Engineer: The site is a largely helical surface where exposed aromatic and aliphatic side chains sit among charged ones. How does a nanobody cover the greasy parts without stranding polar groups?

The target, the RNA polymerase alpha subunit C-terminal domain-containing protein from Mucilaginibacter: MKNPEILSVPIHKLPVSRLFKQGSERLGFGTLQEILDETPGKLMKKENFNYVWFGELIDILTAEGLLHLLQPTQGNSRV

The starting nanobody: EVQLVESGGGLVQAGGSLRLSCAASGFTFSEAILYWYRQAPGKEREWVAAISDGDDTQYADSVKGRFTISRDNSKNTVYLQMNSLKPEDTAVYYCNVIFQDERGRFGNYWGQGTQVTVSS

Modelled complex:
Amino acid sequence: MKNPEILSVPIHKLPVSRLFKQGSERLGFGTLQEILDETPGKLMKKENFNYVWFGELIDILTAEGLLHLLQPTQGNSRV
Amino acid sequence: EVQLVESGGGLVQAGGSLRLSCAASGFTFSEAILYWYRQAPGKEREWVAAISDGDDTQYADSVKGRFTISRDNSKNTVYLQMNSLKPEDTAVYYCNVIFQDERGRFGNYWGQGTQVTVSS
Repeated sequence: MKNPEILSVPIHKLPVSRLFKQGSERLGFGTLQEILDETPGKLMKKENFNYVWFGELIDILTAEGLLHLLQPTQGNSRV
Repeated sequence: EVQLVESGGGLVQAGGSLRLSCAASGFTFSEAILYWYRQAPGKEREWVAAISDGDDTQYADSVKGRFTISRDNSKNTVYLQMNSLKPEDTAVYYCNVIFQDERGRFGNYWGQGTQVTVSS
């Protein structure tokens, strides 16, 4: 089992944009794991949320093969 | 297959206007988040504008008051109206879309880009 250690690395140490680092700090997130602990709907309601931050989050997760970890709660229509 | 086709780029005089379009297919456009980015030679790609599936818009400080993002869901098209253009706006402009497929998986797609050149 491989651990995605990038999720535990402080965001300010990651090779990501300055806007992503600043946006994560303003949103109160220190690691990618903390971001993934929120649902996308809750993320979008935060006061300091912005769409460029979300777009880069998606790009980072895509590049690491971890995009599947960012999921909304599934509806009950699928038993 | 997802396709994004940008158009509307070109050469324009400083102070002029230009409207970019990005026609999309292969996903449920009305549920997507749509972005414009730009990249000047020798610079990092920078975010310009975003529009949510609920029509909430956000803009980079450098373009606020001059650029307007909009969407037309009946045509599956996102637009960027650029007014009061400056030489600093010279860049390749990219359309970007983020959406969820029918299985709930996020997709992240980029257009090929369209050149905007603003002469002084």

Analyst: All structures and outcomes here are computed by comparing modelled interfaces, and none is measured. Numbering is sequential along each chain, not by antibody convention. Mutations are always in the binder.

Engineer: What does Y35N/I98R/F106L do? In CDR1, Y35 lies against target Y51 and hydrogen-bonds to its backbone. In CDR3, I98 contacts target I58, and F106 covers target F54, I58, L67 and L70.

Analyst: It ranks far lower and cannot be placed reliably. Shrinking aromatics while adding charge beside a hydrophobic patch may be responsible, but the effects cannot be separated.

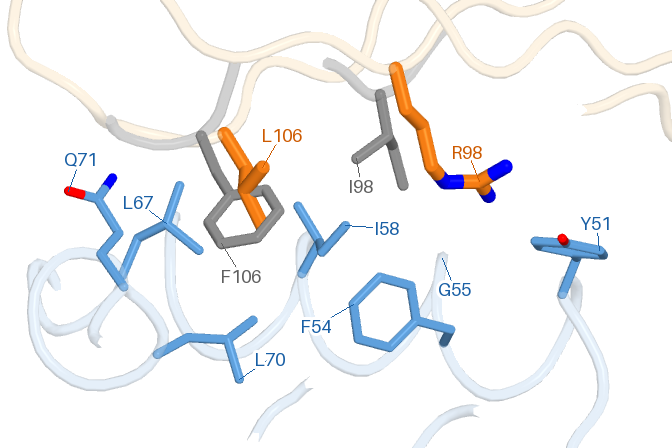
F106L and I98R near target F54, I58 and L70, with old side chains gray, new ones orange and target residues blue. These views use one predicted model apiece and draw its polar contacts as dashes; a bond that most other predictions lack is treated as absent in the text.

Engineer: And I33P/Y35T/N108S? I33 touches target Y51 and F54, Y35 holds target Y51, and CDR3's N108 meets target I58 and hydrogen-bonds to D59.

Analyst: Predicted binding is weaker, with an uncertain pose. The smaller side chains may fall short of their partners.

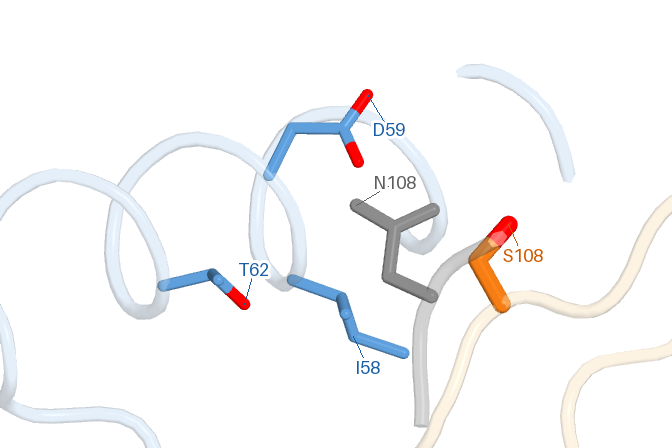
N108S beside target I58, D59 and T62.

Engineer: What about S52Y/I98A/F106I? CDR2's S52 rests against target Y51, while I98 and F106 share the patch around target I58.

Analyst: This is a poorer predicted binder, again without a dependable pose. Lost hydrophobic bulk in CDR3 is one possible cause, so the starting sequence remains the working design.

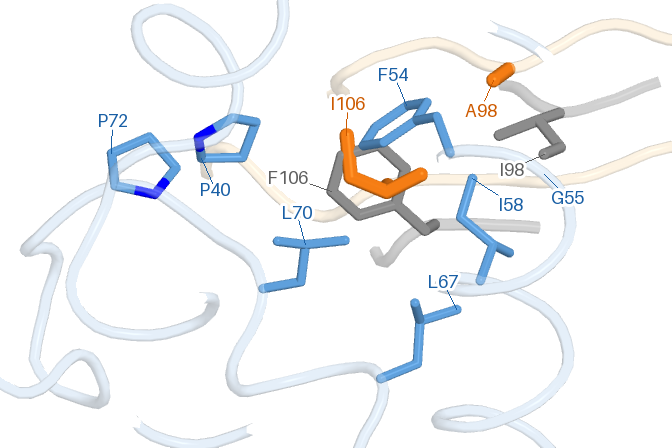
F106I and I98A near target F54, I58 and L67.

Engineer: Then Q58E? In CDR2, Q58 contacts target Y51 and hydrogen-bonds to its backbone.

Analyst: It is predicted to bind far more tightly and becomes the working design. E58 touches target N50 and Y51 and hydrogen-bonds to the backbone of both Y51 and V52. A carboxylate accepts bonds through either oxygen, which probably suits exposed backbone NH groups.

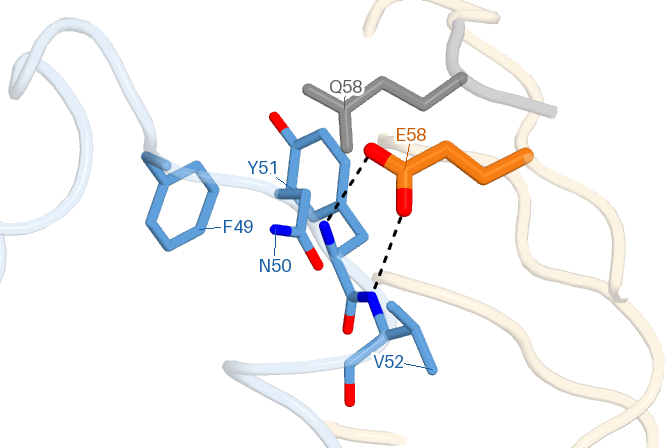
Q58E beside target N50, Y51 and V52.

Engineer: How about Y35M/R103V? Y35 now contacts target Y51 and G55, bonding to their backbones, while CDR3's R103 only grazes target P72.

Analyst: The pair ranks lower. M35 still touches target Y51 but loses the hydrogen bonds, and V103 finds no lasting partner. Binder I98 gains target F54, while I33 loses it and E58 loses packing. The missing bonds plausibly contribute.

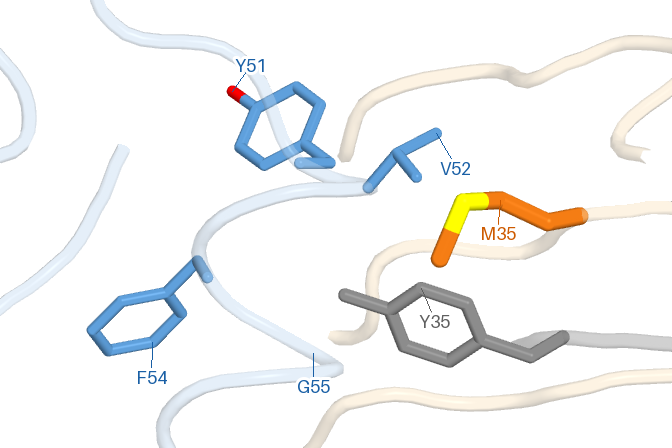
Y35M near target Y51, F54 and G55.

Engineer: And A50D? This CDR2 alanine just brushes target Y51.

Analyst: Predicted binding is weaker. D50 does lie against target Y51, but burying a carboxylate beside an aromatic ring probably costs more than the contact returns.

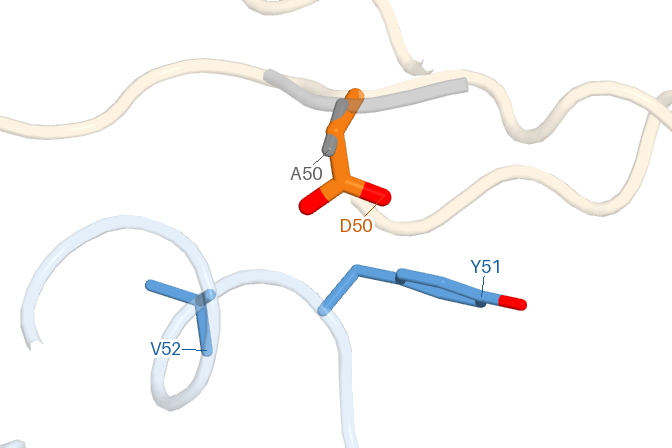
A50D beside target Y51 and V52.

Engineer: What happens with S52F/Q100V? S52 contacts target Y51, and CDR3's Q100 skims target P72.

Analyst: It is a poorer predicted binder. F52 meets target Y51, and V100 and F106 both reach target P72. However, E58 loses its packing and its bond to target Y51, perhaps crowded by the new ring.

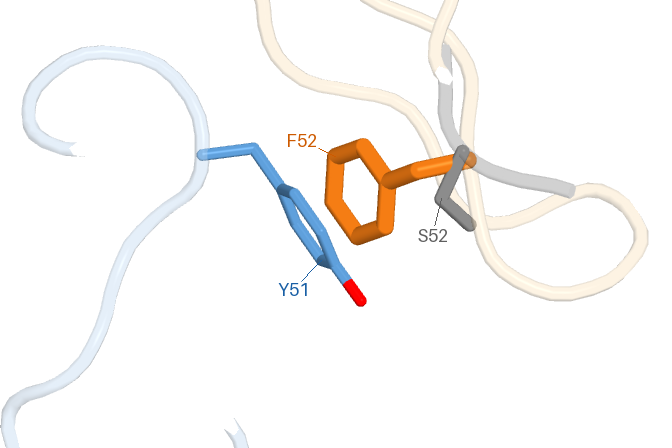
S52F beside target Y51.

Engineer: And I98G, at the residue resting against target I58?

Analyst: It ranks far lower, with no trustworthy pose. Glycine probably leaves a cavity and loosens the base of CDR3.

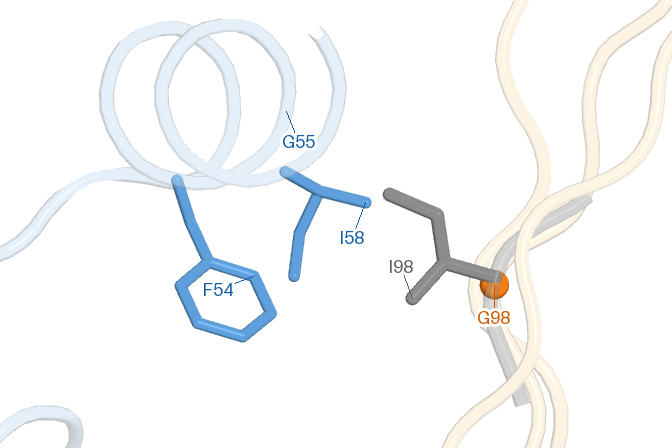
I98G laid onto the earlier design's pose, near target F54, G55 and I58.

Engineer: What of I33L/F106W? I33 touches target Y51 and F54, and F106 now spans target P40, M44, F54, I58, L67 and L70.

Analyst: Predicted binding is stronger, and both mutations join the working design. L33 keeps the same partners. W106 retains target P40, F54, L67 and L70 and hydrogen-bonds to the Q71 backbone, while binder Q100 gains target P72 and a bond to T73. The indole offers both a broad face and an NH donor, which may help, though this round isolates neither mutation.

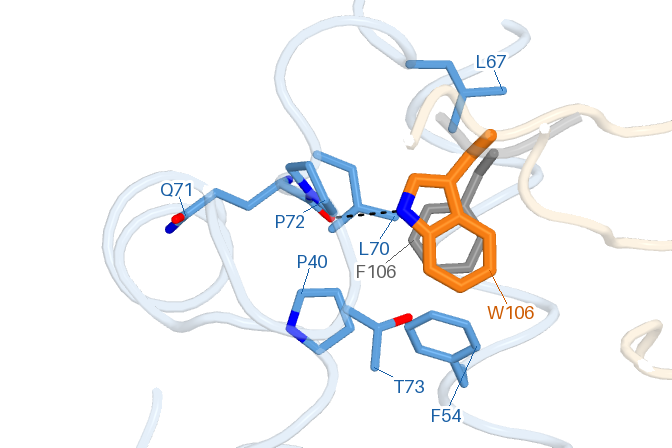
F106W among target F54, L67, L70 and Q71.

Engineer: And G107Q? This CDR3 glycine has only slight contact with target L67.

Analyst: It ranks higher and is carried forward. Q107 is just as marginal a contact, but neighbouring W106 gains target I58. The benefit may be indirect, through a steadier loop.

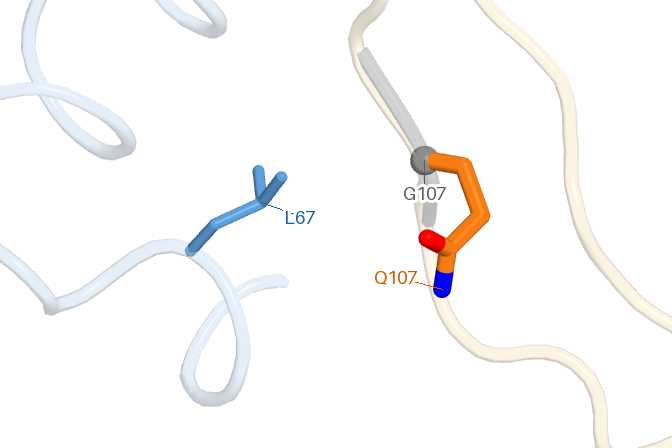
G107Q near target L67.

Engineer: What about R103G? R103 has no persistent partner on the target.

Analyst: Predicted binding is essentially unchanged, so the working design keeps R103. Glycine finds no partner either, suggesting this side chain contributes little.

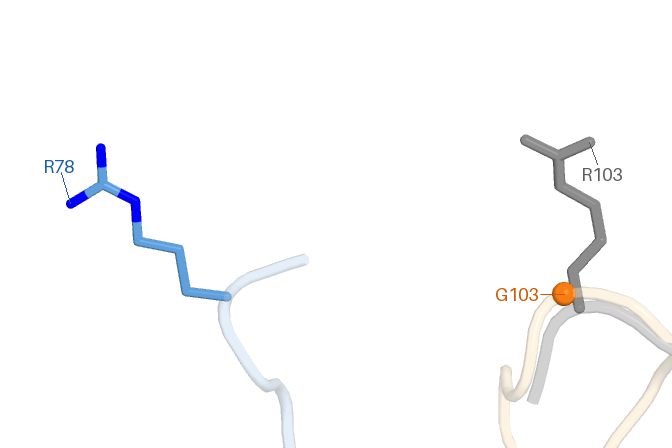
R103G near target R78.

Engineer: Then L33G, where leucine touches target Y51 and F54?

Analyst: It is predicted to bind more weakly. G33 loses those contacts, and binder E58 loses its packing and its bond to target Y51. Leucine seems to support the neighbouring contacts as well as its own.

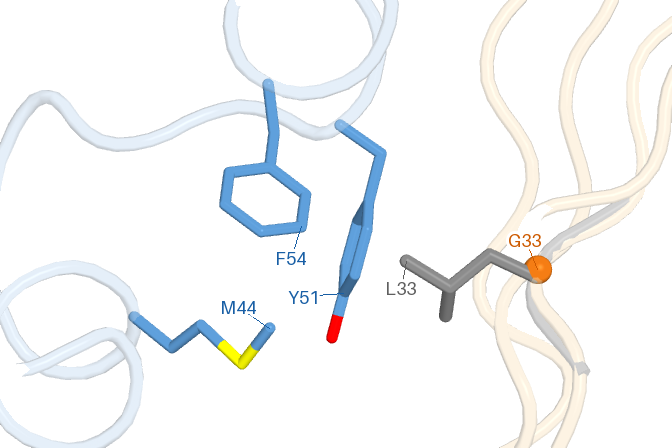
L33G near target M44, Y51 and F54.

Engineer: And Y35D? Y35 lies against target Y51 and G55 and bonds to the Y51 backbone.

Analyst: This is a far poorer predicted binder. D35 makes no lasting contact, and binder E58 loses target N50. Aspartate is probably too short, and nearby target acids may repel it.

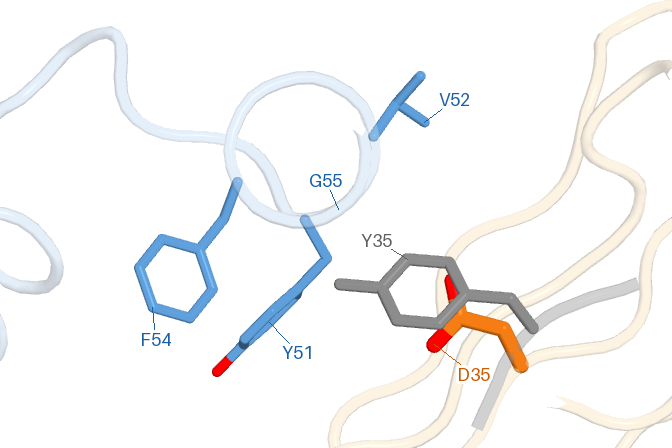
Y35D near target Y51, F54 and G55.

Engineer: What does Y35R/A50P/Q100P do? Y35 has those same partners, A50 grazes target Y51, and Q100 hydrogen-bonds to target T73.

Analyst: It ranks higher and becomes the working design, with a shifted pose. R35 contacts target G55, bonds to its backbone and forms a salt bridge with D59. P50 meets target Y51 and V52, and P100 meets target T73. In the framework, Y37 gains a bond to target D59 as R45 loses its salt bridge there, and W47 reaches target L19. Binder D56 gains target Y51, while L33 loses target F54. Arginine's reach and charge plausibly suit this spot, but the prolines may matter as much.

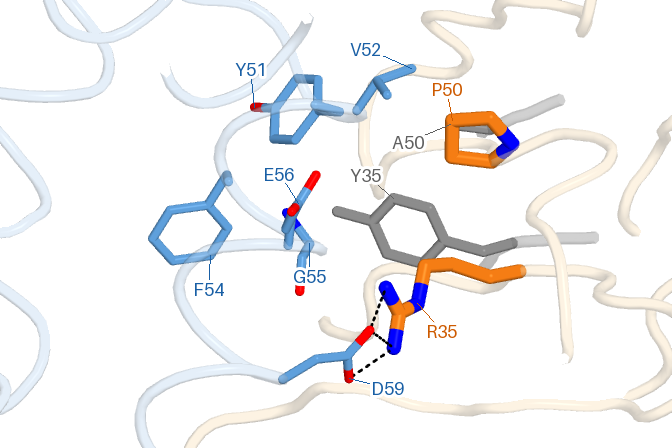
Y35R and A50P near target Y51, V52, G55 and D59.

Engineer: How about L33V/S52A? Both residues lie against target Y51.

Analyst: Predicted binding is far weaker. Both replacements still touch target Y51, while binder W106 gains target I58 but loses L67 and its Q71 bond. The local contacts do not explain so large a drop.

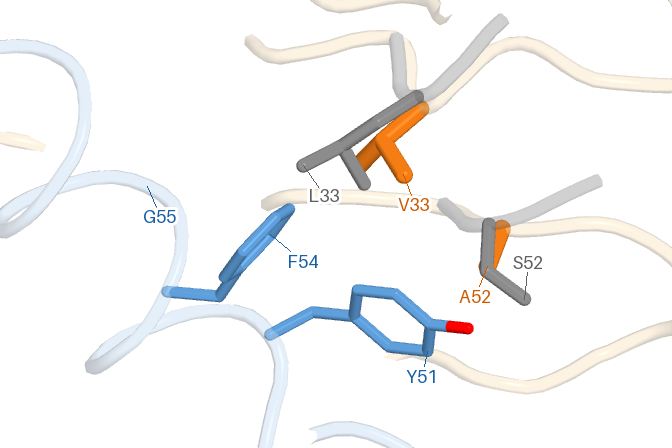
L33V and S52A near target Y51, F54 and G55.

Engineer: And E31M/D56G/I98H? CDR1's E31 skims target S77 and R78, CDR2's D56 contacts target Y51, and I98 contacts target I58.

Analyst: It ranks far lower and has no reliable placement. A polar ring at 98 may fit the hydrophobic patch poorly, though the other mutations could also be responsible.

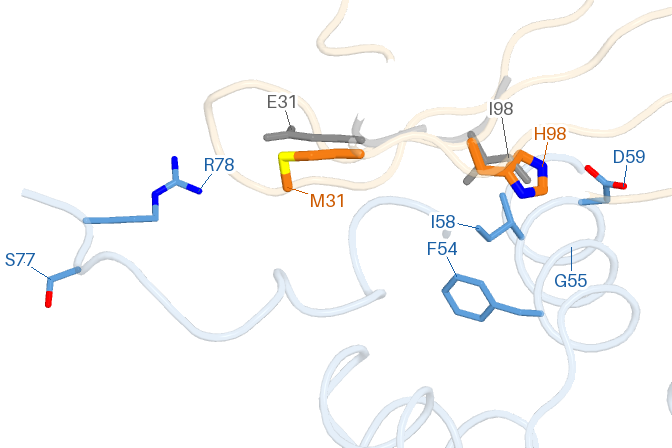
I98H and E31M near target I58, D59, S77 and R78.

Engineer: What about W106F? W106 covers target P40, M44, F54, L67, L70 and T73 and bonds to the Q71 backbone.

Analyst: It is predicted to bind far more weakly. The pose shifts, leaving F106 against target P40, F54, I58 and L70. The Q71 bond disappears, as does the backbone bond between binder G104 and target T73. Tryptophan's size and donor both seem useful here.

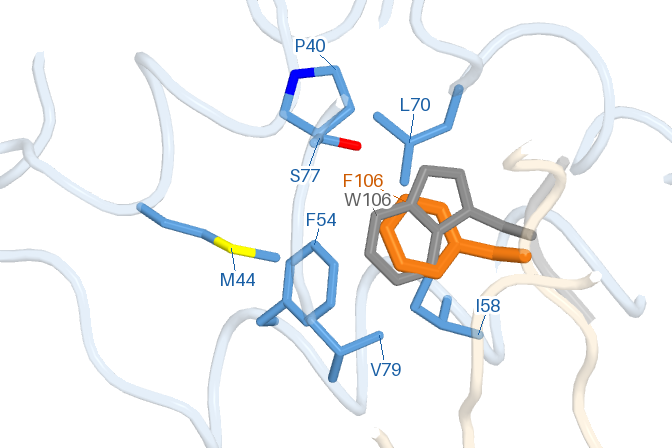
W106F near target P40, F54, I58 and L70.

Engineer: And L33G/E58D? L33 contacts target Y51, and E58 now rests against target V52.

Analyst: This is a far poorer predicted binder, in a different pose. G33 only brushes target Y51 and V52, while D58 touches target L19 and bonds to the R18 backbone. L33G already ranked lower alone, so the shorter acid's share is unclear.

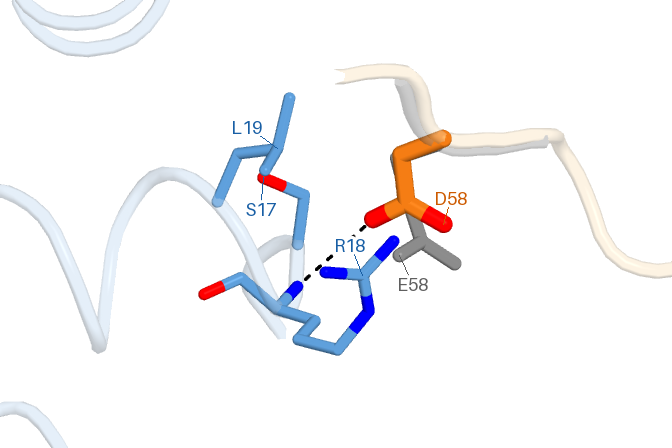
E58D near target S17, R18 and L19, with the old binder laid onto the new pose.

Engineer: Which design comes out best overall?

Analyst: The one carrying I33L/Y35R/A50P/Q58E/Q100P/F106W/G107Q. It ranks far higher than the start, and its interface is modelled with confidence.

Its sequence: EVQLVESGGGLVQAGGSLRLSCAASGFTFSEALLRWYRQAPGKEREWVAPISDGDDTEYADSVKGRFTISRDNSKNTVYLQMNSLKPEDTAVYYCNVIFPDERGRWQNYWGQGTQVTVSS

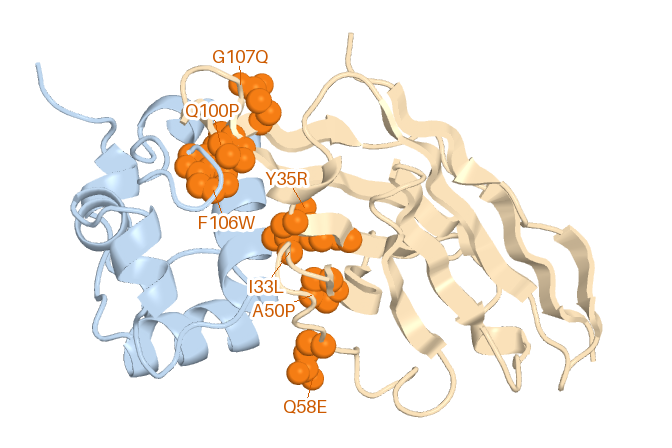
The final complex, with the target pale blue, the binder pale orange and side chains that differ from the start as orange spheres.

Engineer: So what does this target want from a binder?

Analyst: The predictions favor hydrophobic cover with well-placed polar anchors. In CDR3, they favor tryptophan at 106, spanning the patch around target F54, L67 and L70 and bonding to the Q71 backbone, along with isoleucine at 98 against target I58. Glutamine outranks glycine at 107.

Around target Y51 and V52, the preferred binder has leucine at 33, compact residues at 50 and 52, and glutamate at 58. Position 35 appears to need a long hydrogen-bonding side chain. Arginine there joins binder Y37 and N108 around target D59, although it is only seen alongside the prolines at 50 and 100.

The predictions argue against glycine at binder positions 33 and 98, aspartate at 35 and 50, and shrinking W106 to phenylalanine.